Designing a nanobody against a Moorena beta/gamma crystallin domain

The target is a beta/gamma crystallin 'Greek key' domain-containing protein from Moorena.

Target sequence: MSNIDNQFQNLDDIPALKELSDETAAACSGGVRLVAFDKPGFSGFKKRFGQRNGNSLDIRSVGGSINNKISSLKVFGGNSSLYKVTLFDGRNFQGKRESFTVPQGQGLSSLGNFINNKTSSIKVRPL

Starting nanobody, numbered sequentially along the chain: QVQLQESGGGLEQPGGSLRLSCATSGVISSFEVVGWYRQAPGKQRELVATFTEGEPPNYADFVEGRFTISRDNAKNTVYLQMNGLRPEDTAVYYCHAIQEIDGTDRYRHYWGQGTQVTVSS

Backbone model:
């Protein structure tokens, strides 16, 4: 297995890929991707997370730029038709949690009152 | 063993309507997700709609507001109301259910035998 494939866990870590649309970046990679937004309706500041392959994604910290700000998200890529996205209000999958069913290529335009603007970590799992 | 049985398919004209039903042999509220897939001849099976308790339903883009999924817990039945049918909707429609395997964060998938929907011009 190429170590180059294992070096890219976040699409933003590859400067040349910042010119690609989220859908194009997901199509160039076999792994599941998540794009988080700080406003509802897939708007505002966005941050991308991903793996080079596989249908699971562990985001132990969403990072200070979007910590406690996530209001919408999209999930792309991988080989599953459906993903379970679990949002945690603590880092490292700690604290209160809420789960959502997200079809591949779709997203959550709002997160409701329970976890909106409180997310610090995220799990993505294939259904 | 959980069994899913679809009914309500048939032949319809463009612009017409059909209501698909899927009876489950288990307690329908015990499923993590219920939904509908379709498969046209020579094509891959594709998601049509899903229902998860406490969430808005999900629909494929091609549905374009024409179909509505619902669930009746008392009857252990999931429905797909299909309006504005088009020839492109011609396919076998499969009921689908996902159940978590106890304590494993893994899921078992159940499929019905399918019901044929044919929309002729």
């Amino acid at each position: 297995m190429s170590n180059i494939d294992n070096q890219f866990q976040n699409l933003d870590d590859i400067p040349a890929l910042k010119e690609l649309s989220d859908e194009t970046a997901a199509a160039c990679s076999g792994g599941v991707r998540l794009v988080a937004f700080d406003k509802p309706g897939f708007s505002g500041f966005k941050k991308r997370f991903g793996q080079r392959n596989g249908n699971s994604l562990d985001i132990r910290s969403v990072g200070g730029s979007i910590n406690n700000k996530i209001s919408s998200l999209k999930v792309f890529g991988g080989n599953s038709s459906l993903y379970k996205v679990t949002l945690f209000d603590g880092r490292n999958f700690q604290g209160k949690r809420e789960s959502f069913t997200v079809p591949q290529g779709q997203g959550l335009s709002s997160l409701g009152n329970f976890i909106n603007n409180k997310t610090s970590s995220i799990k993505v799992r294939p259904l | 063993q959980v069994q899913l049985q679809e009914s309500g398919g048939g032949l319809e004209q463009p612009g017409g309507s059909l209501r698909l039903s899927c009876a489950t042999s288990g307690v329908i509220s015990s499923f993590e997700v219920v939904g509908w897939y379709r498969q046209a001849p020579g094509k891959q099976r594709e998601l049509v709609a899903t229902f998860t308790e406490g969430e808005p339903p999900n629909y494929a883009d091609f549905v374009e507001g024409r179909f509505t999924i619902s669930r009746d817990n008392a009857k252990n039945t999931v429905y797909l109301q299909m309006n504005g049918l088009r020839p492109e909707d011609t396919a076998v429609y499969y009921c689908h259910a996902i159940q978590e395997i106890d304590g494993t964060d893994r899921y078992r998938h159940y499929w019905g035998q399918g019901t044929q929907v044919t929309v002729s011009s």

All structures and effects on binding are computed, and none has been tested experimentally.

In the first round, binding under E32D+V33K+E55T+H109Y is predicted to be severely impaired. The variant finds no reliable placement, so we can only inspect what it replaces. In the starting binder, E32 in CDR1 forms a salt bridge with target K84, E55 in CDR2 lies against target F100 and T101 and hydrogen-bonds to the T101 backbone, and H109 in CDR3 bonds to the backbone of target L127. Shorter side chains at 32 and 55 may not reach their partners, and K33 may bring positive charge too near K84.

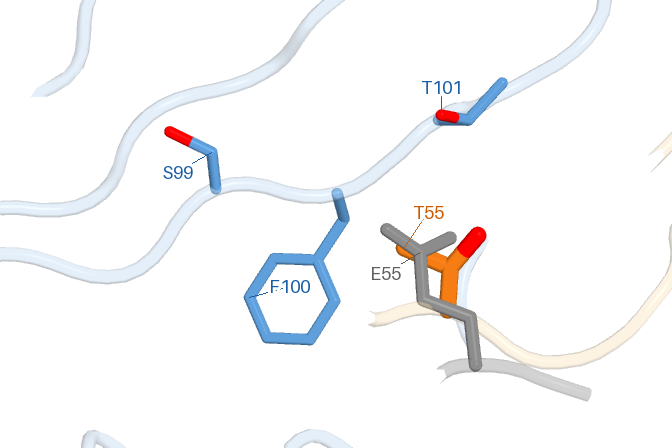
E55T overlaid on the earlier pose near target S99, F100 and T101, with the old side chain gray, the new one orange and target residues blue. In every panel, a dashed line is a polar contact in that particular model; only those that persist from model to model count as bonds in the text.

Against the running best, still the starting design, T50S+T52H+I98F+D105P is predicted to make a much poorer binder. No convincing complex emerges. In CDR2, T50 had rested on target L82 and T52 had hydrogen-bonded to target T101; in CDR3, I98 had covered target L127 and D105 had paired with target R125. Proline removes that charge pairing and constrains the loop, while the two rings may crowd their sites, but we cannot apportion the blame.

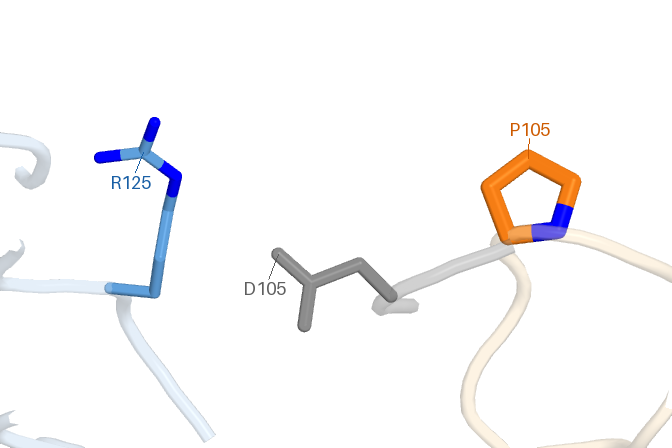
D105P overlaid on the earlier pose, with target R125.

With N58D+Y59F, the modelled interaction is badly undermined. The binding mode becomes uncertain. Binder N58 had hydrogen-bonded to the target's T101 backbone and leaned on P103, and aspartate cannot donate a hydrogen bond as an amide can. Binder Y59 reaches target Q106 through its backbone, which phenylalanine retains, so N58D is the more natural suspect.

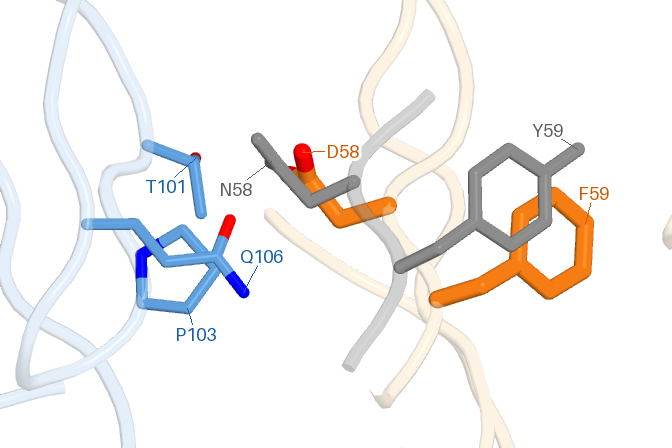
N58D+Y59F with target T101, P103 and Q106.

The short version for N58Y+D105E: likely no change in predicted binding. Y58 lays its ring against target P103 and Q106, but the hydrogen bonds from binder positions 58 and 59 disappear. The longer E105 reaches target K123 as well as R125. Gains and losses may cancel, and neither change is kept.

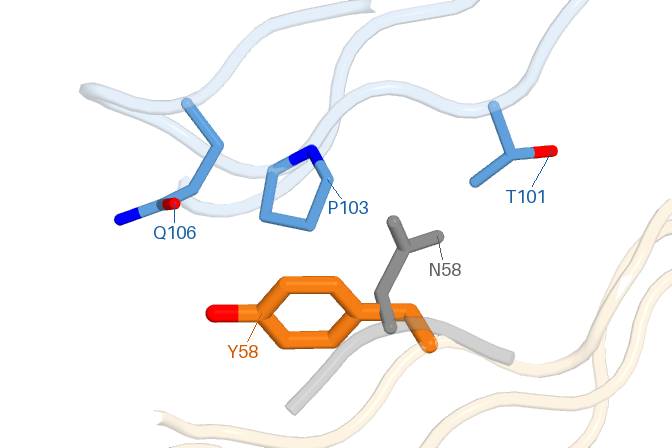
N58Y with target T101, P103 and Q106.

Swapped into the running best, E32I+I98M+D105E+Y107F sharply impairs predicted binding. There is no trustworthy pose to read. Isoleucine cannot maintain the salt bridge to target K84, and both I98 and Y107, which sit against target L127, are altered together. E105 was accommodated in the previous round, so the trouble probably lies among the other three.

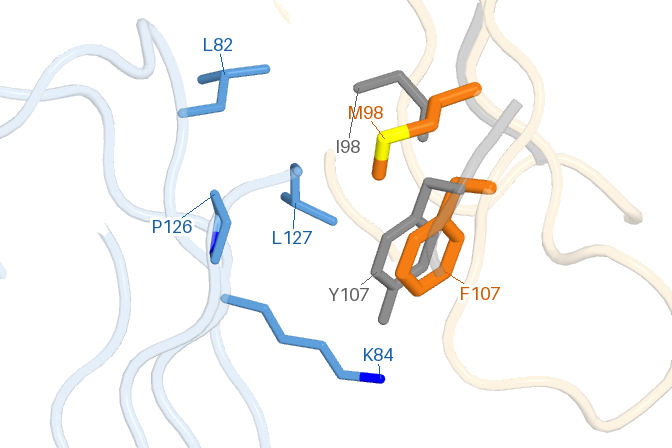
Y107F and I98M overlaid on the earlier pose, with target L82, K84, P126 and L127.

D105Q+Y107M is predicted to bind far more loosely than the running best. Its position on the target is unresolved. Glutamine has the length of glutamate without the charge that complements target R125, and methionine puts a flexible chain where a ring lay on target L127. Either loss could loosen CDR3.

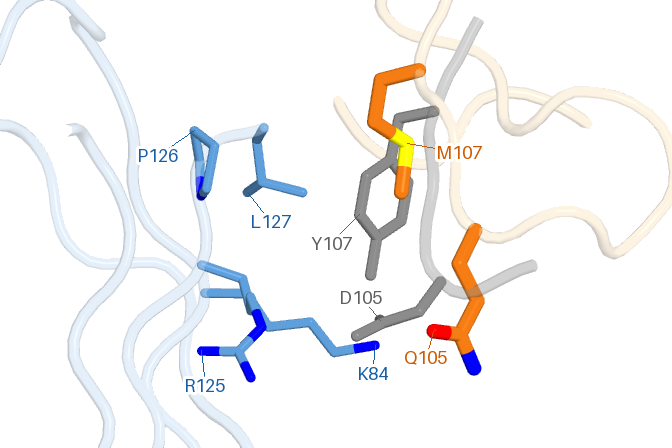
Y107M and D105Q with target K84, R125, P126 and L127.

Predicted binding under E55Q+G103N is improved. Q55 keeps the hydrogen bond to the target's T101 backbone and stays against that residue, though it leaves F100, and binder T52 now also nestles against T101. A neutral amide may suit this uncharged stretch of strand better than a carboxylate. Binder position 103 in CDR3 makes no lasting contact either way, but could influence the loop's shape. Both changes are carried forward as the running best.

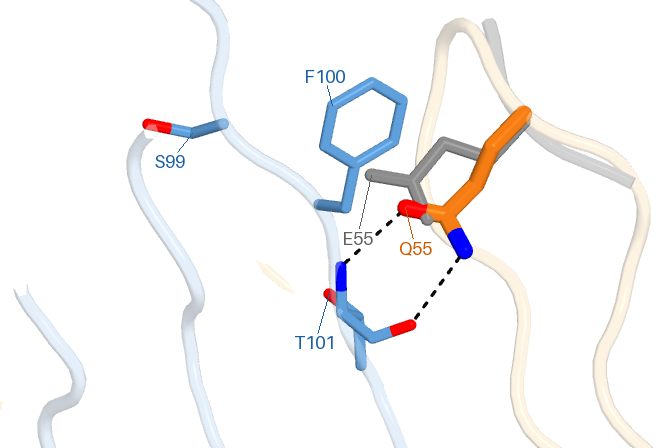
E55Q with target S99, F100 and T101.

Against this new running best, E32L+N58D+Y59M+Y107K is expected to be a far weaker binder. It cannot be placed with confidence. Y107 had by now added a hydrogen bond to target K84, so these changes remove both of that lysine's partners, E32 and Y107, and introduce a like charge nearby. N58D also reappears, again removing the amide that bonded to the target's T101 backbone.

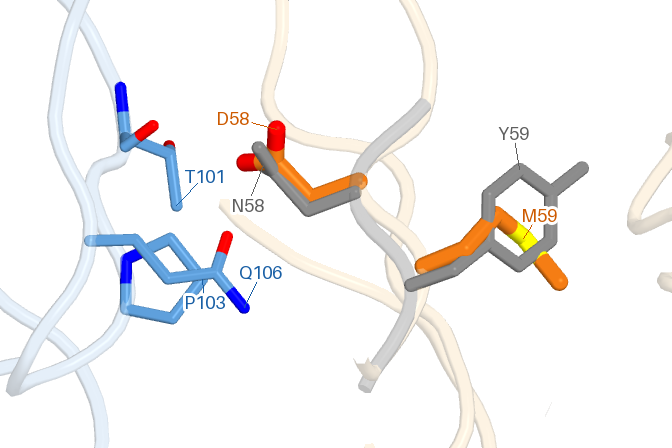
N58D and Y59M overlaid on the earlier pose, with target T101, P103 and Q106.

E32P+V33I+D105N+Y107A heavily undermines the predicted interaction. No dependable arrangement is found. The acids facing target K84 and R125 are both gone, and alanine offers little to cover target L127. V33I enlarges a side chain resting on target T101, but its effect cannot be read amid those losses.

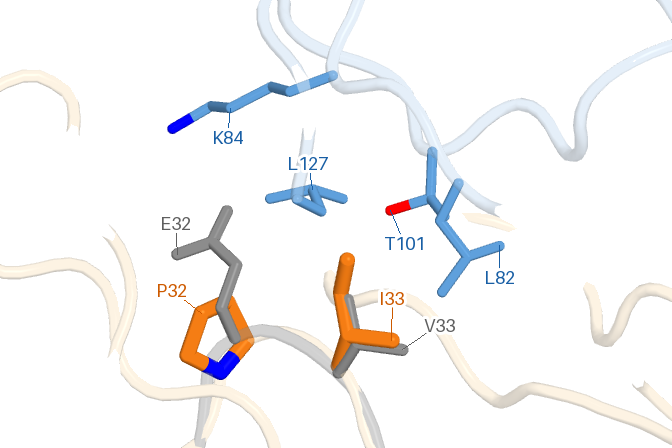
V33I and E32P overlaid on the earlier pose, with target L82, K84, T101 and L127.

For T50P+T52R+D105N+Y107L, the forecast is much worse binding. The complex is again poorly defined. Proline may distort the binder strand facing target L82, and arginine is a bulky substitute for the threonine fitted against target T101. Meanwhile CDR3 gives up both the charge at 105 and the ring at 107.

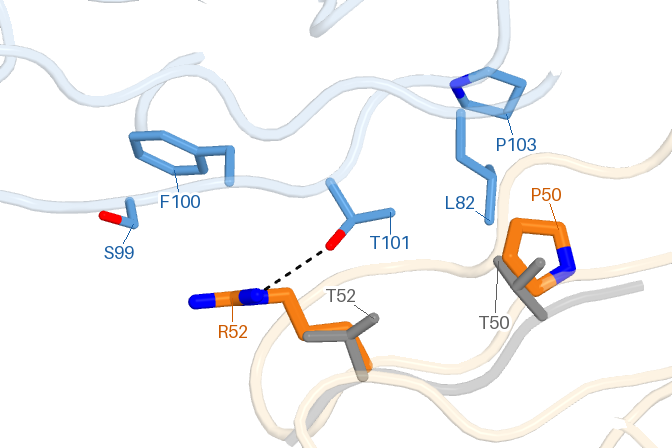
T52R and T50P with target L82, S99, F100, T101 and P103.

Introduced into the running best, V34T+E100G+D105E+Y107F boosts predicted binding. E105 bridges target K123 and R125, where aspartate reached only R125. F107 gives up the hydrogen bond to target K84 and packs against it instead, presumably along the lysine's hydrocarbon stem, while still covering L127. Binder positions 34 and 100 have no persistent target contact, although they may act through loop conformation. The credit belongs to the set, and all four are carried forward. Since E105 and F107 also featured in the fifth round, E32I or I98M now looks the likelier cause of that setback.

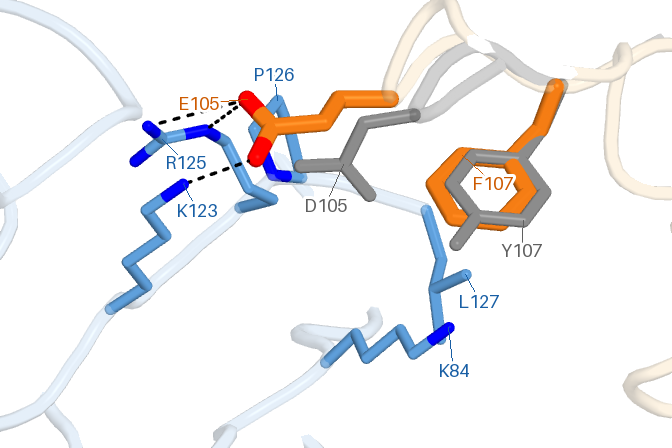
Y107F and D105E with target K84, K123, R125, P126 and L127.

Q55T+F107Y is probably much looser than the running best, going by the prediction. T55 touches target F100 but loses the hydrogen bond and packing at T101, while Y107 holds target L127 but no longer lies against K84. Tyrosine served in earlier running bests, so I suspect the short threonine, although the two changes are not separated.

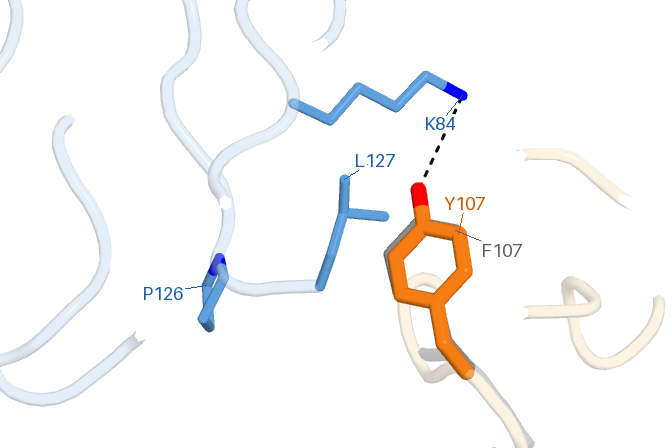
F107Y with target K84, P126 and L127.

Binding under P56A+N58Y is predicted to be essentially preserved. Position 56 in CDR2 stays clear of the target. Y58 repeats its earlier trade, lying on target P103 and Q106 at the cost of its own bond to T101 and the backbone bond from Y59 to Q106. The running best stands.

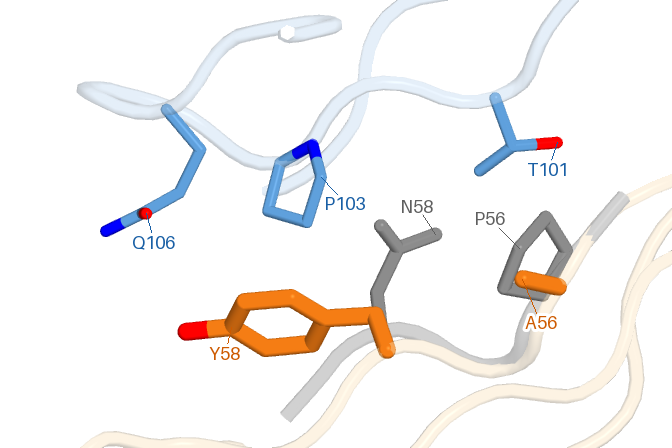
N58Y and P56A with target T101, P103 and Q106.

N58Y+D102G is expected to leave the binder about as good as the running best. Position 102 in CDR3 has no stable contact with the target, and Y58 makes the same exchange. Three ties with different companions suggest that ring packing roughly compensates for the lost hydrogen bonds. Neither change is adopted.

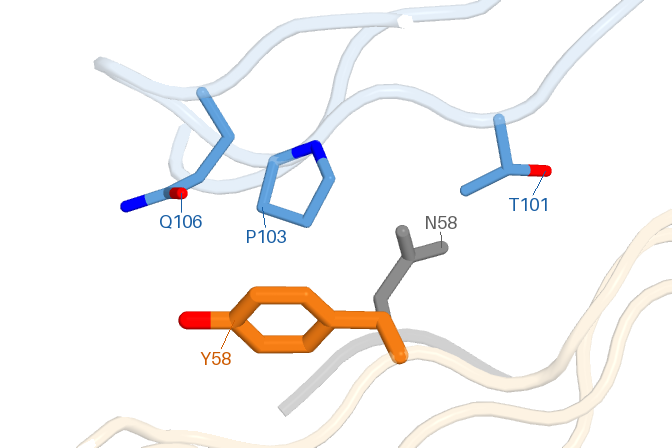
N58Y with target T101, P103 and Q106.

With Q55N+E105S, the computed interaction is greatly weakened. N55 still bonds to the target's T101 backbone, adds a bond to the S99 backbone and touches F100, but neither it nor T52 packs on T101 any longer. S105 loses both salt bridges, and F107 comes away from target K84. The extra hydrogen bond apparently cannot offset a looser CDR3 and poorer packing.

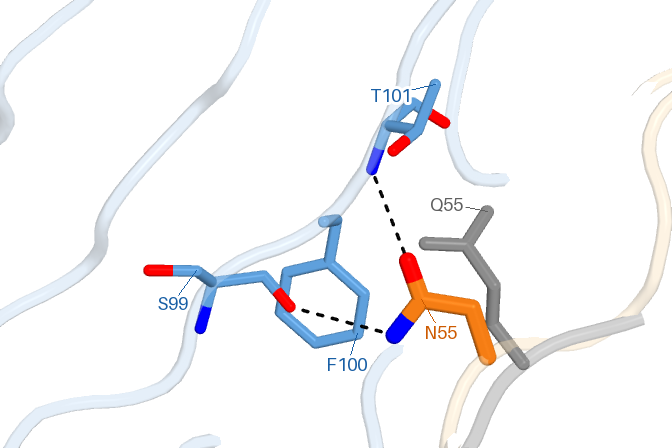
Q55N with target S99, F100 and T101.

The prediction for Y59S+H109W is far worse binding. W109 settles on target L127, which H109 only grazed in the running best. However, S59 loses the backbone bond to target Q106, and binder N58 switches from the T101 backbone to Q106. The ring at 59 may help position CDR2, or the tryptophan may shift the whole binder.

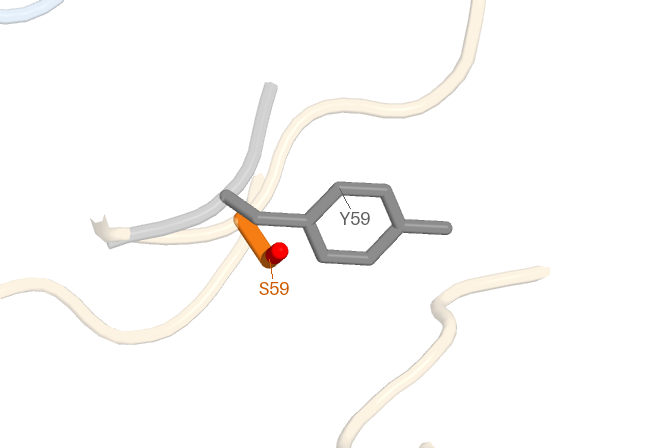
Y59S, with no target residue close enough to be drawn.

Placed in the running best, Y59E+I98F strongly impairs predicted binding. No credible pose remains. Glutamate puts a charge in place of the ring at the position that bonded to target Q106, and phenylalanine may be too large for the spot isoleucine fills against target L127. Both positions have fared badly whenever altered, though never alone.

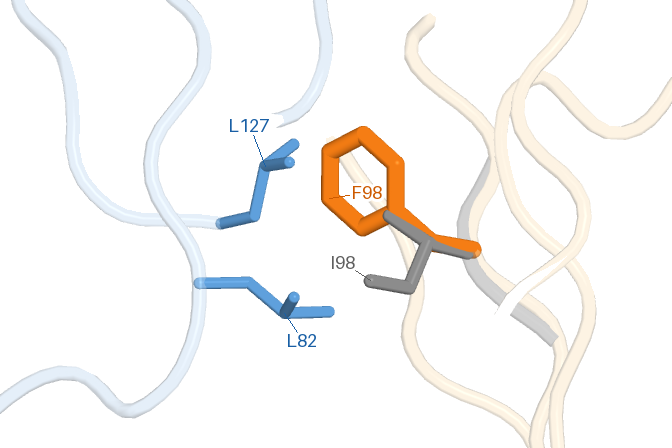
I98F overlaid on the earlier pose, with target L82 and L127.

The best design overall comes from the eleventh round and carries V34T+E55Q+E100G+G103N+D105E+Y107F. It is predicted to bind better than the start, with moderate confidence in the modelled interface.

Final sequence: QVQLQESGGGLEQPGGSLRLSCATSGVISSFEVTGWYRQAPGKQRELVATFTEGQPPNYADFVEGRFTISRDNAKNTVYLQMNGLRPEDTAVYYCHAIQGIDNTERFRHYWGQGTQVTVSS

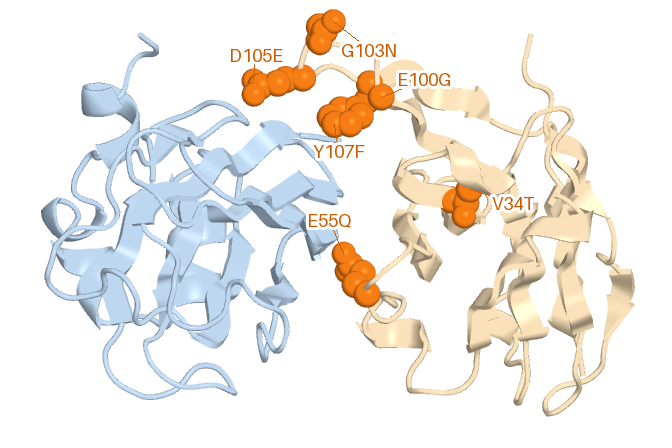
The final complex, with the target pale blue, the binder pale orange and side chains that differ from the start as orange spheres.

The predictions favor a binder that meets the target's basic residues with acids: E32 for K84, and a glutamate at 105 long enough to span K123 and R125. Beside these they favor hydrophobic cover for target L127 from I98 and F107, with the ring also lying along K84. Along the target strand around T101, they favor compact V33 and T52, a glutamine at 55, and asparagine at 58, where tyrosine does about as well. Y59 is best retained near target Q106, as is T50 against L82. Framework Y37, hydrogen-bonded to target S81, and L47, against L82 and P103, complete the interface but were never varied.

The modelled results argue against removing the acid at 32 or 105, shortening 55, placing aspartate at 58, enlarging 52 or 98, or abandoning the ring at 107. Every round changed several residues together, so these preferences are inferences from combinations.